Side-chain substitutions in a minibinder against shikimate kinase

The surface covered by this binder lay near the C-terminus of a Planctomycetota shikimate kinase, where a short strand runs beside a helix and presents a patch of nonpolar side chains bordered by charged ones. All structures and binding effects described here were predicted by computation, and none was measured.

Target sequence: MAPPLPMQRFILIGLRATGKSSVGRAIARLSGGTFLDLDDAVAVAAGSCSAHDAFVALGEPAFRALEVAALDDALRTGAHTVIALGGGTPMAPGAHAMIEAARALGWRVILLDAPDEVLSERIRQSPGTRPSLTGAAPDQEVAEIRTRRWTTFERLADLVVPTDALNASELAQGIVSAID

Starting binder sequence: MKELVDKAFEIFYYPRSPKQLKFFLYYLKKGDGILSDEDLEKLKEIIKKSKSYIEAKKKVKEYIEKNVE

The binder had 69 residues, so every residue numbered above 100 belongs to the target. The binder's second helix lay across the site, with F23 against L159, V161, G174, I175 and A178. Each mutant was made from the best design so far and compared with it.

The first mutant was F12M/Q20M/K22Q. Loop residue F12 had touched V160 and P162, while in the second helix Q20 and K22 had hydrogen-bonded to the backbones of V160 and S177, respectively. The mutant underperformed in silico and could not be placed reliably on the target. Methionine lacks the amide of glutamine, so a lost hydrogen bond may have contributed.

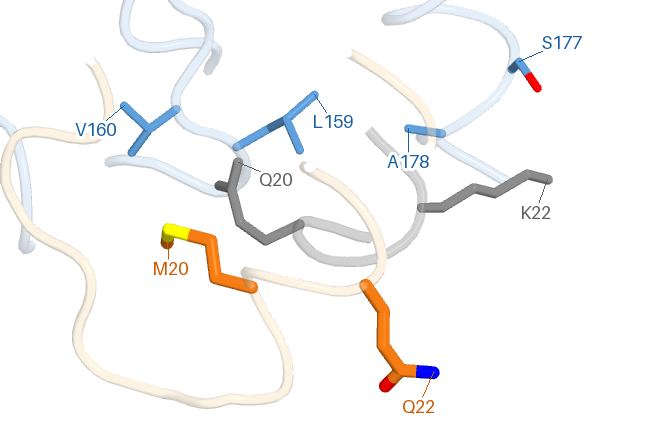
Q20M and K22Q overlaid on the earlier pose near L159, V160, S177 and A178, with old side chains gray, new ones orange and target residues blue. Here and below, any dashes link polar atoms that lie close in one sampled model; the discussion ignores those that don't recur across predictions.

In Y13P/K19E/K44W, loop residue Y13 and third-helix K44 had made no lasting contact, whereas K19 had rested on I179, close to the like-charged R108. The combination was predicted to be helpful and became the best design so far. E19 formed a salt bridge with R108, P13 reached E154, and W44 lay on S177. Y14 and P15 also met V160, although the salt bridge from K7 to D164 disappeared. Turning repulsion into attraction probably helped, but its share could not be separated from the rest.

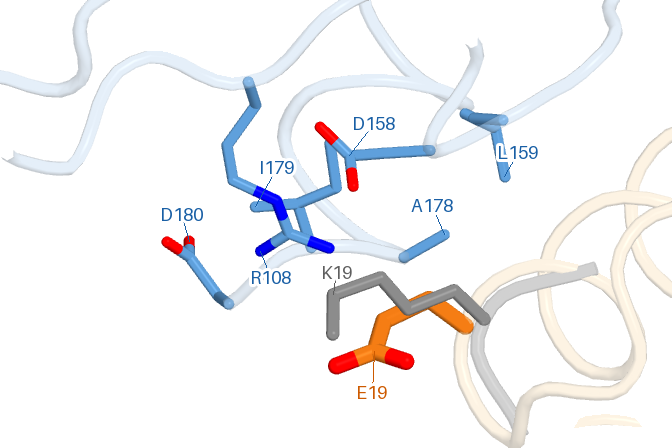
K19E beside target R108, A178 and I179.

E19L/Q20L/F23M replaced the partner of R108, the glutamine bonded to V160, and the ring seated among L159, V161, G174 and I175. It underperformed badly in silico, with no dependable binding geometry. Leucine can supply neither polar interaction, and flexible methionine may have filled the patch less well than a ring.

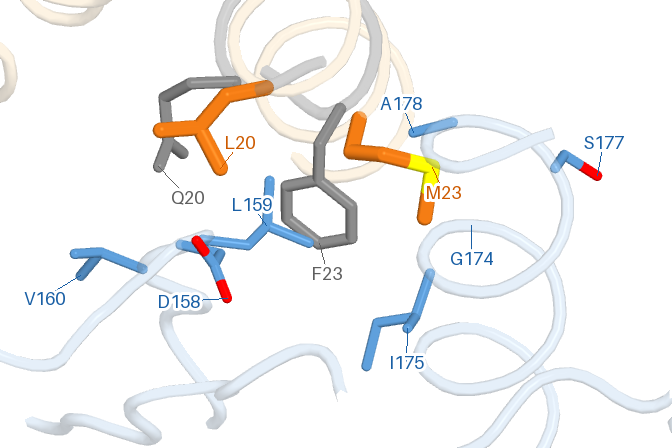
F23M and Q20L overlaid on the earlier pose near L159, V160, G174 and I175.

E19K/Y26F/Y27F restored the lysine facing R108 and removed the hydroxyls from two second-helix tyrosines. Y26 had hydrogen-bonded to the E170 backbone, and Y27 to D164. These substitutions were predicted to be very harmful, and the binder's position became uncertain. Renewed repulsion and lost hydrogen bonds were both plausible causes.

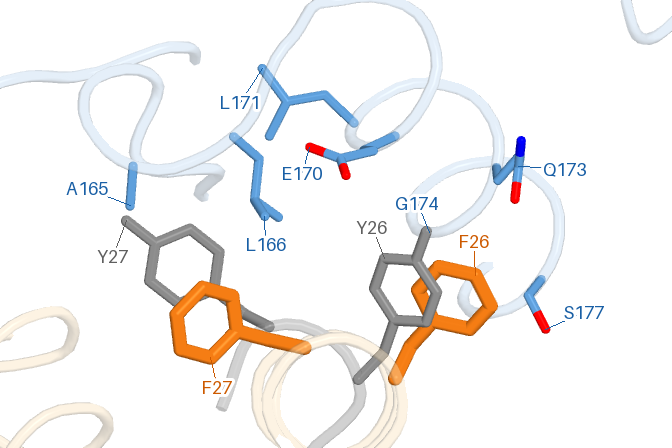
Y26F and Y27F near target A165, L166, E170 and G174.

Y14W/F23L/W44R altered the tyrosine on V160, the central phenylalanine and the tryptophan on S177. The mutant underperformed in silico. Neither W14 nor R44 held a contact, and L23 kept L159, V161 and G174 but fell short of I175. Reduced nonpolar coverage was a likely explanation.

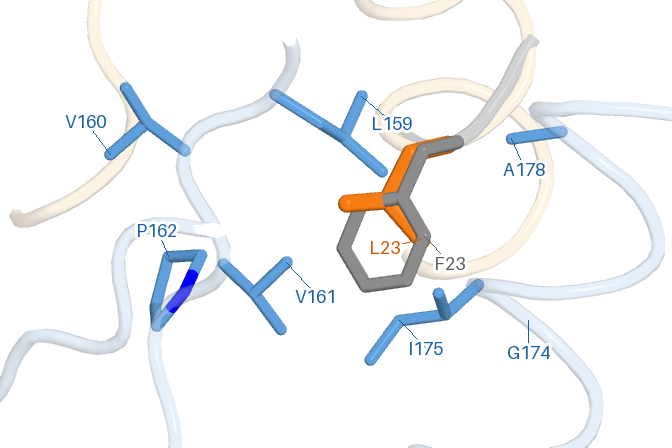
F23L among target L159, V161, G174 and I175.

Before P13H/Y27M/K30I, P13 had touched E154, Y27 had covered P162, A165, L166 and L171, and K30 had leaned on L166. The prediction was that this set would be strongly harmful. H13 made no lasting contact, M27 retained only L166, and I30 shifted to E170, whose hydrogen bond with Y26 was lost. Methionine apparently could not replace the broad face and hydroxyl of tyrosine, though the other substitutions may also have mattered.

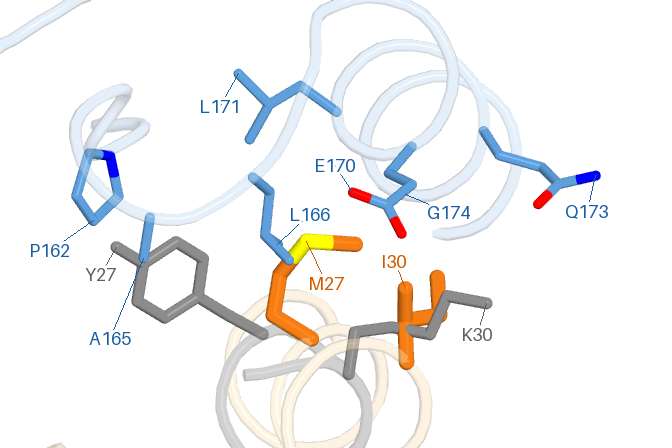
Y27M and K30I near target P162, A165, L166 and E170.

P15H/Q20L/Y26H changed the proline on V160 and the residues bonded to the V160 and E170 backbones. It underperformed by a wide margin in silico, yielding no trustworthy arrangement of the two proteins. Leucine cannot make the first bond, and histidine may have been too short for the second.

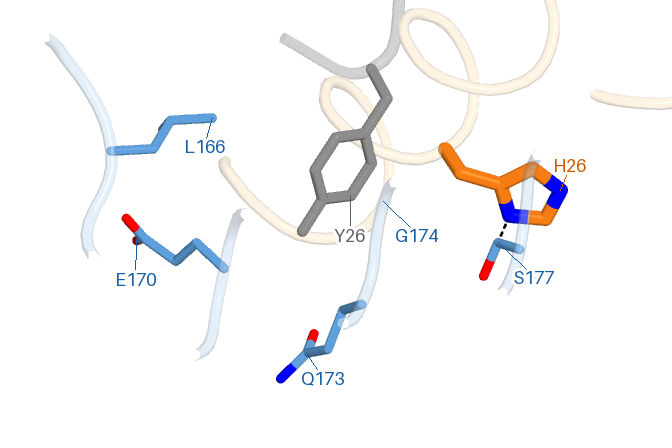
Y26H beside target E170, Q173 and G174.

E19F/Q20F/K22L put nonpolar groups where polar ones had engaged R108 and the backbones of V160 and A178. A large harmful effect was predicted, and the binding mode was unresolved. Nonpolar contact is rarely specific about orientation, so the polar groups may have been holding the helix in register.

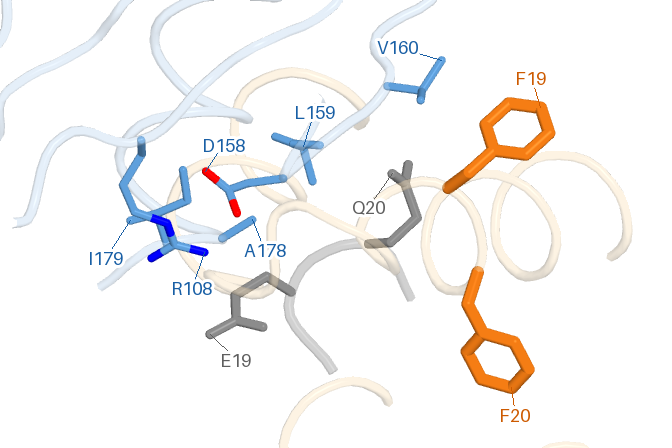
Q20F and E19F overlaid on the earlier pose near R108, L159, V160 and I179.

Y14H/P15M/E69N exchanged two loop residues lying on V160 and a terminal glutamate with no target partner. It was predicted to be harmless but offered no gain, and was not retained. H14 kept V160 and added E154, while M15 and N69 made no lasting contact. The new contact may have offset those lost.

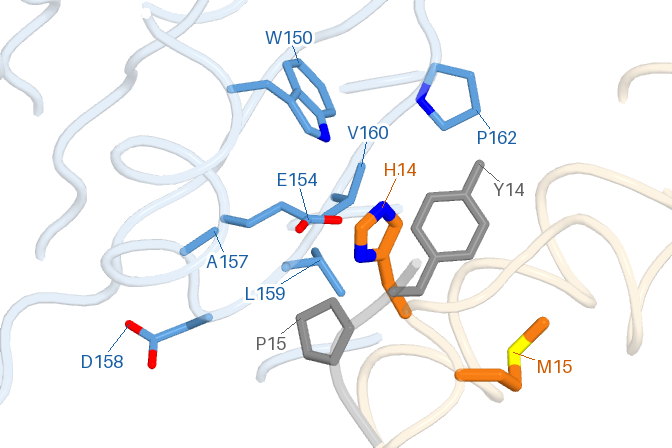
Y14H and P15M near target W150, E154 and V160.

In D6M/F9L/G31A, the two first-helix residues had not engaged the target, and G31 in the second helix had only grazed L166. This mutant outperformed its parent in silico and became the best design so far. M6 and L9 stayed off the target, and A31 brushed A165 and L166. The contacts explained little, but alanine favors a helix more than glycine does and may have steadied the binder.

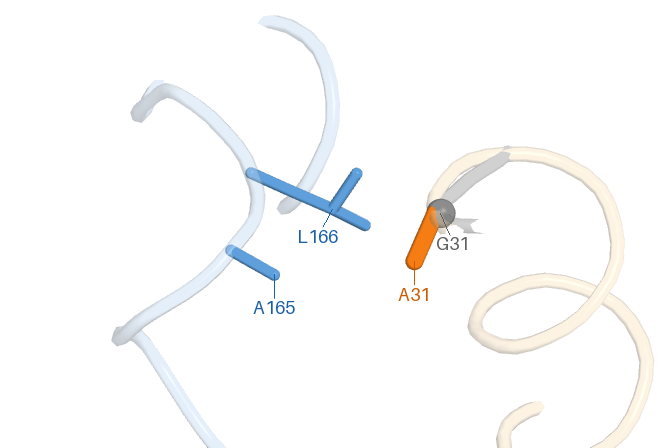
G31A next to target A165 and L166.

Q20L/F23L/Y26R replaced the central ring and the side chains bonded to the V160 and E170 backbones. It was predicted to be severely harmful, and no credible complex emerged. A smaller nonpolar anchor and disrupted hydrogen bonds probably acted together.

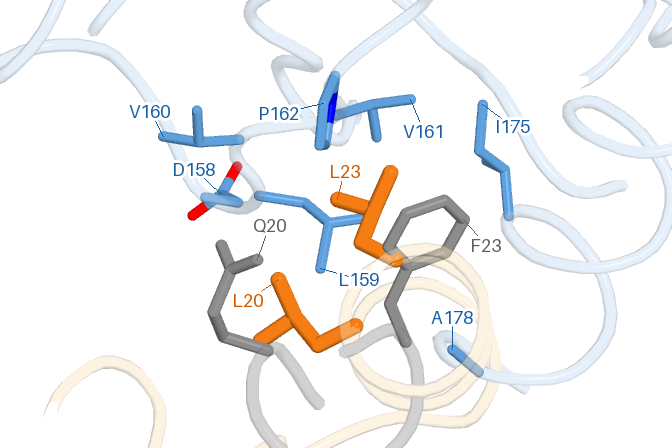
F23L and Q20L overlaid on the earlier pose near L159, V160, V161 and I175.

E19D/Q20E/K22F shortened the acid paired with R108, charged the residue bonded to V160, and replaced the lysine bonded to A178. In silico it underperformed greatly. D19 kept the salt bridge and E20 a backbone hydrogen bond, but E20 lost its packing against V160, and F22 touched A178 without bonding to it. The cost of placing a charge against a nonpolar strand may have outweighed what was preserved.

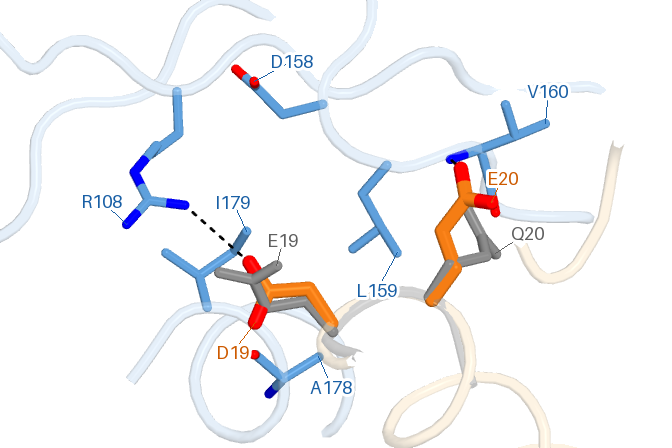
E19D and Q20E near target R108, L159 and V160.

E19Y/Y27F/W44F changed the partner of R108, the tyrosine bonded to D164, and the tryptophan on S177. The predicted effect was very harmful. Y19 lay against R108 without a salt bridge, F27 lost D164 and P162, and F44 still touched S177. The added ring at position 19 apparently did not compensate for the missing polar interactions.

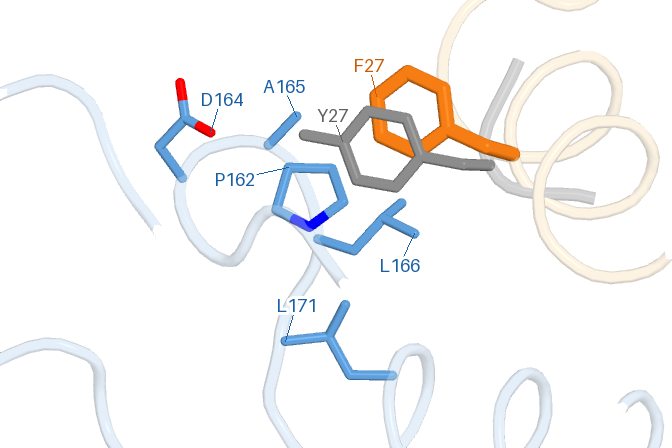
Y27F near target P162, D164, A165 and L166.

E19T/F23W/W44E acted on the residues facing R108, the central patch and S177. This mutant underperformed heavily in silico. W23 extended to P162 and A178, but T19 lost R108, E44 scarcely reached S177, and Y27 lost its bond to D164. The larger ring may have displaced its neighbors, or its gains may simply have been outweighed.

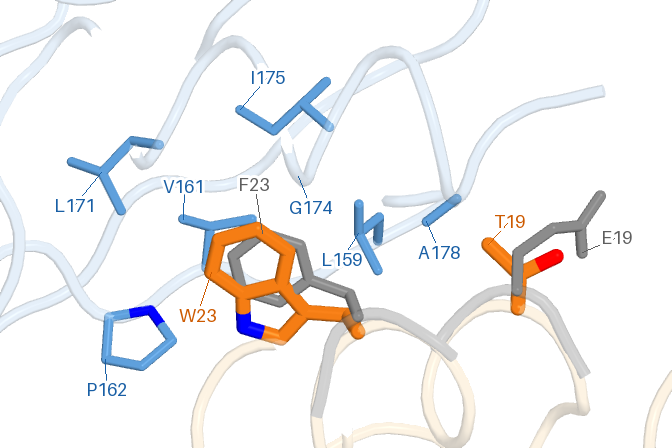
F23W and E19T near target L159, V161, P162, I175 and A178.

P15T/E19M/A31Y replaced the proline on V160, the acid paired with R108, and the alanine grazing A165 and L166. It was predicted to be harmful. T15 left V160, and M19 spread over R108, D158, L159, A178 and I179 but could form no salt bridge. Y31 touched A165 while Y27 lost both A165 and D164, which suggested crowding.

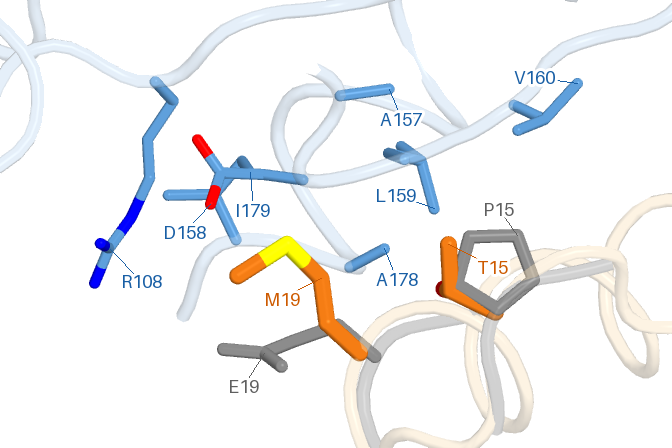
E19M and P15T near target R108, D158, V160 and I179.

P15M/I34L/L35I combined a substitution at the proline on V160 with two at loop positions that had no target contact. It outperformed the best design so far in silico and took its place. None of the new side chains held the target, but Y14 now hydrogen-bonded to W150 and packed against W150 and E154. The bonds from K22 to A178 and Y27 to D164 were lost. Removing proline may have freed the loop to reposition Y14, although P15M had brought no gain when accompanied by Y14H and E69N.

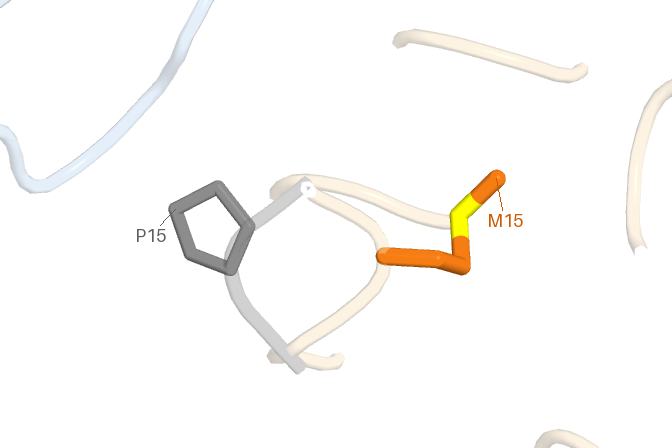
P15M with the earlier binder overlaid on the new pose, and no target residue near enough to be drawn.

In I11G/F12N/V68I, only F12 had touched the target, and then just lightly, at V160 and P162. The mutant was predicted to be harmless, with no advantage, and was not kept. None of the new residues made lasting contact, consistent with these positions contributing little to this interface.

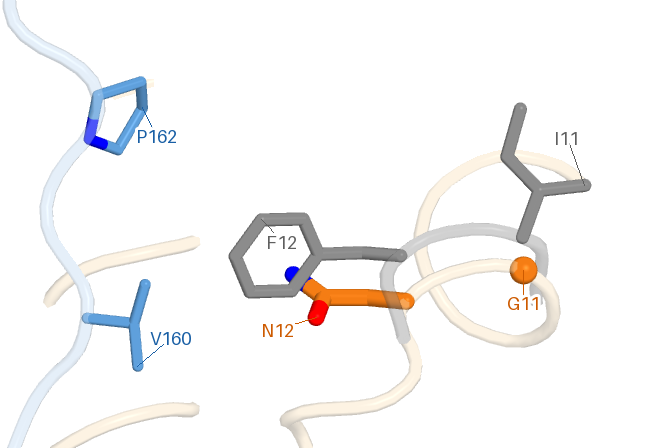
F12N and I11G near target V160 and P162.

The best design overall carried D6M/F9L/Y13P/P15M/K19E/G31A/I34L/L35I/K44W. It greatly outperformed the starting binder in silico, with a confidently predicted interface.

Final binder sequence: MKELVMKALEIFPYMRSPEQLKFFLYYLKKADGLISDEDLEKLWEIIKKSKSYIEAKKKVKEYIEKNVE

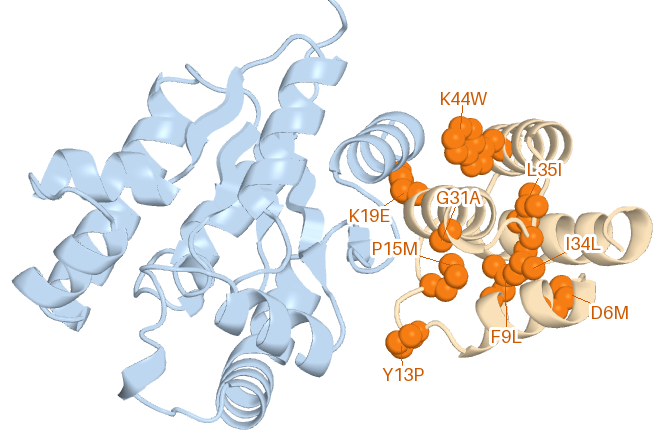
The whole final complex, with the target pale blue, the binder pale orange and side chains differing from the start as orange spheres.

For this target, the predictions favored a helix with phenylalanine at position 23 on L159, V161, G174 and I175, flanked by side chains that both pack and hydrogen-bond. These were Q20 at the V160 backbone, K22 at the end of the target helix, and Y26 at the E170 backbone. Y27 covered P162, A165 and L166, with K30 and a small A31 beside L166, while Y14 on W150 and W44 on S177 extended the edges. Glutamate was preferred at position 19 near R108, although the final model showed it only against A178 and I179, without the salt bridge.

The predictions disfavored a positive charge facing R108, nonpolar replacements at positions 19 and 20, resizing F23, and replacing Y26 or Y27. Because substitutions always came in groups, these preferences remain inferences about each position.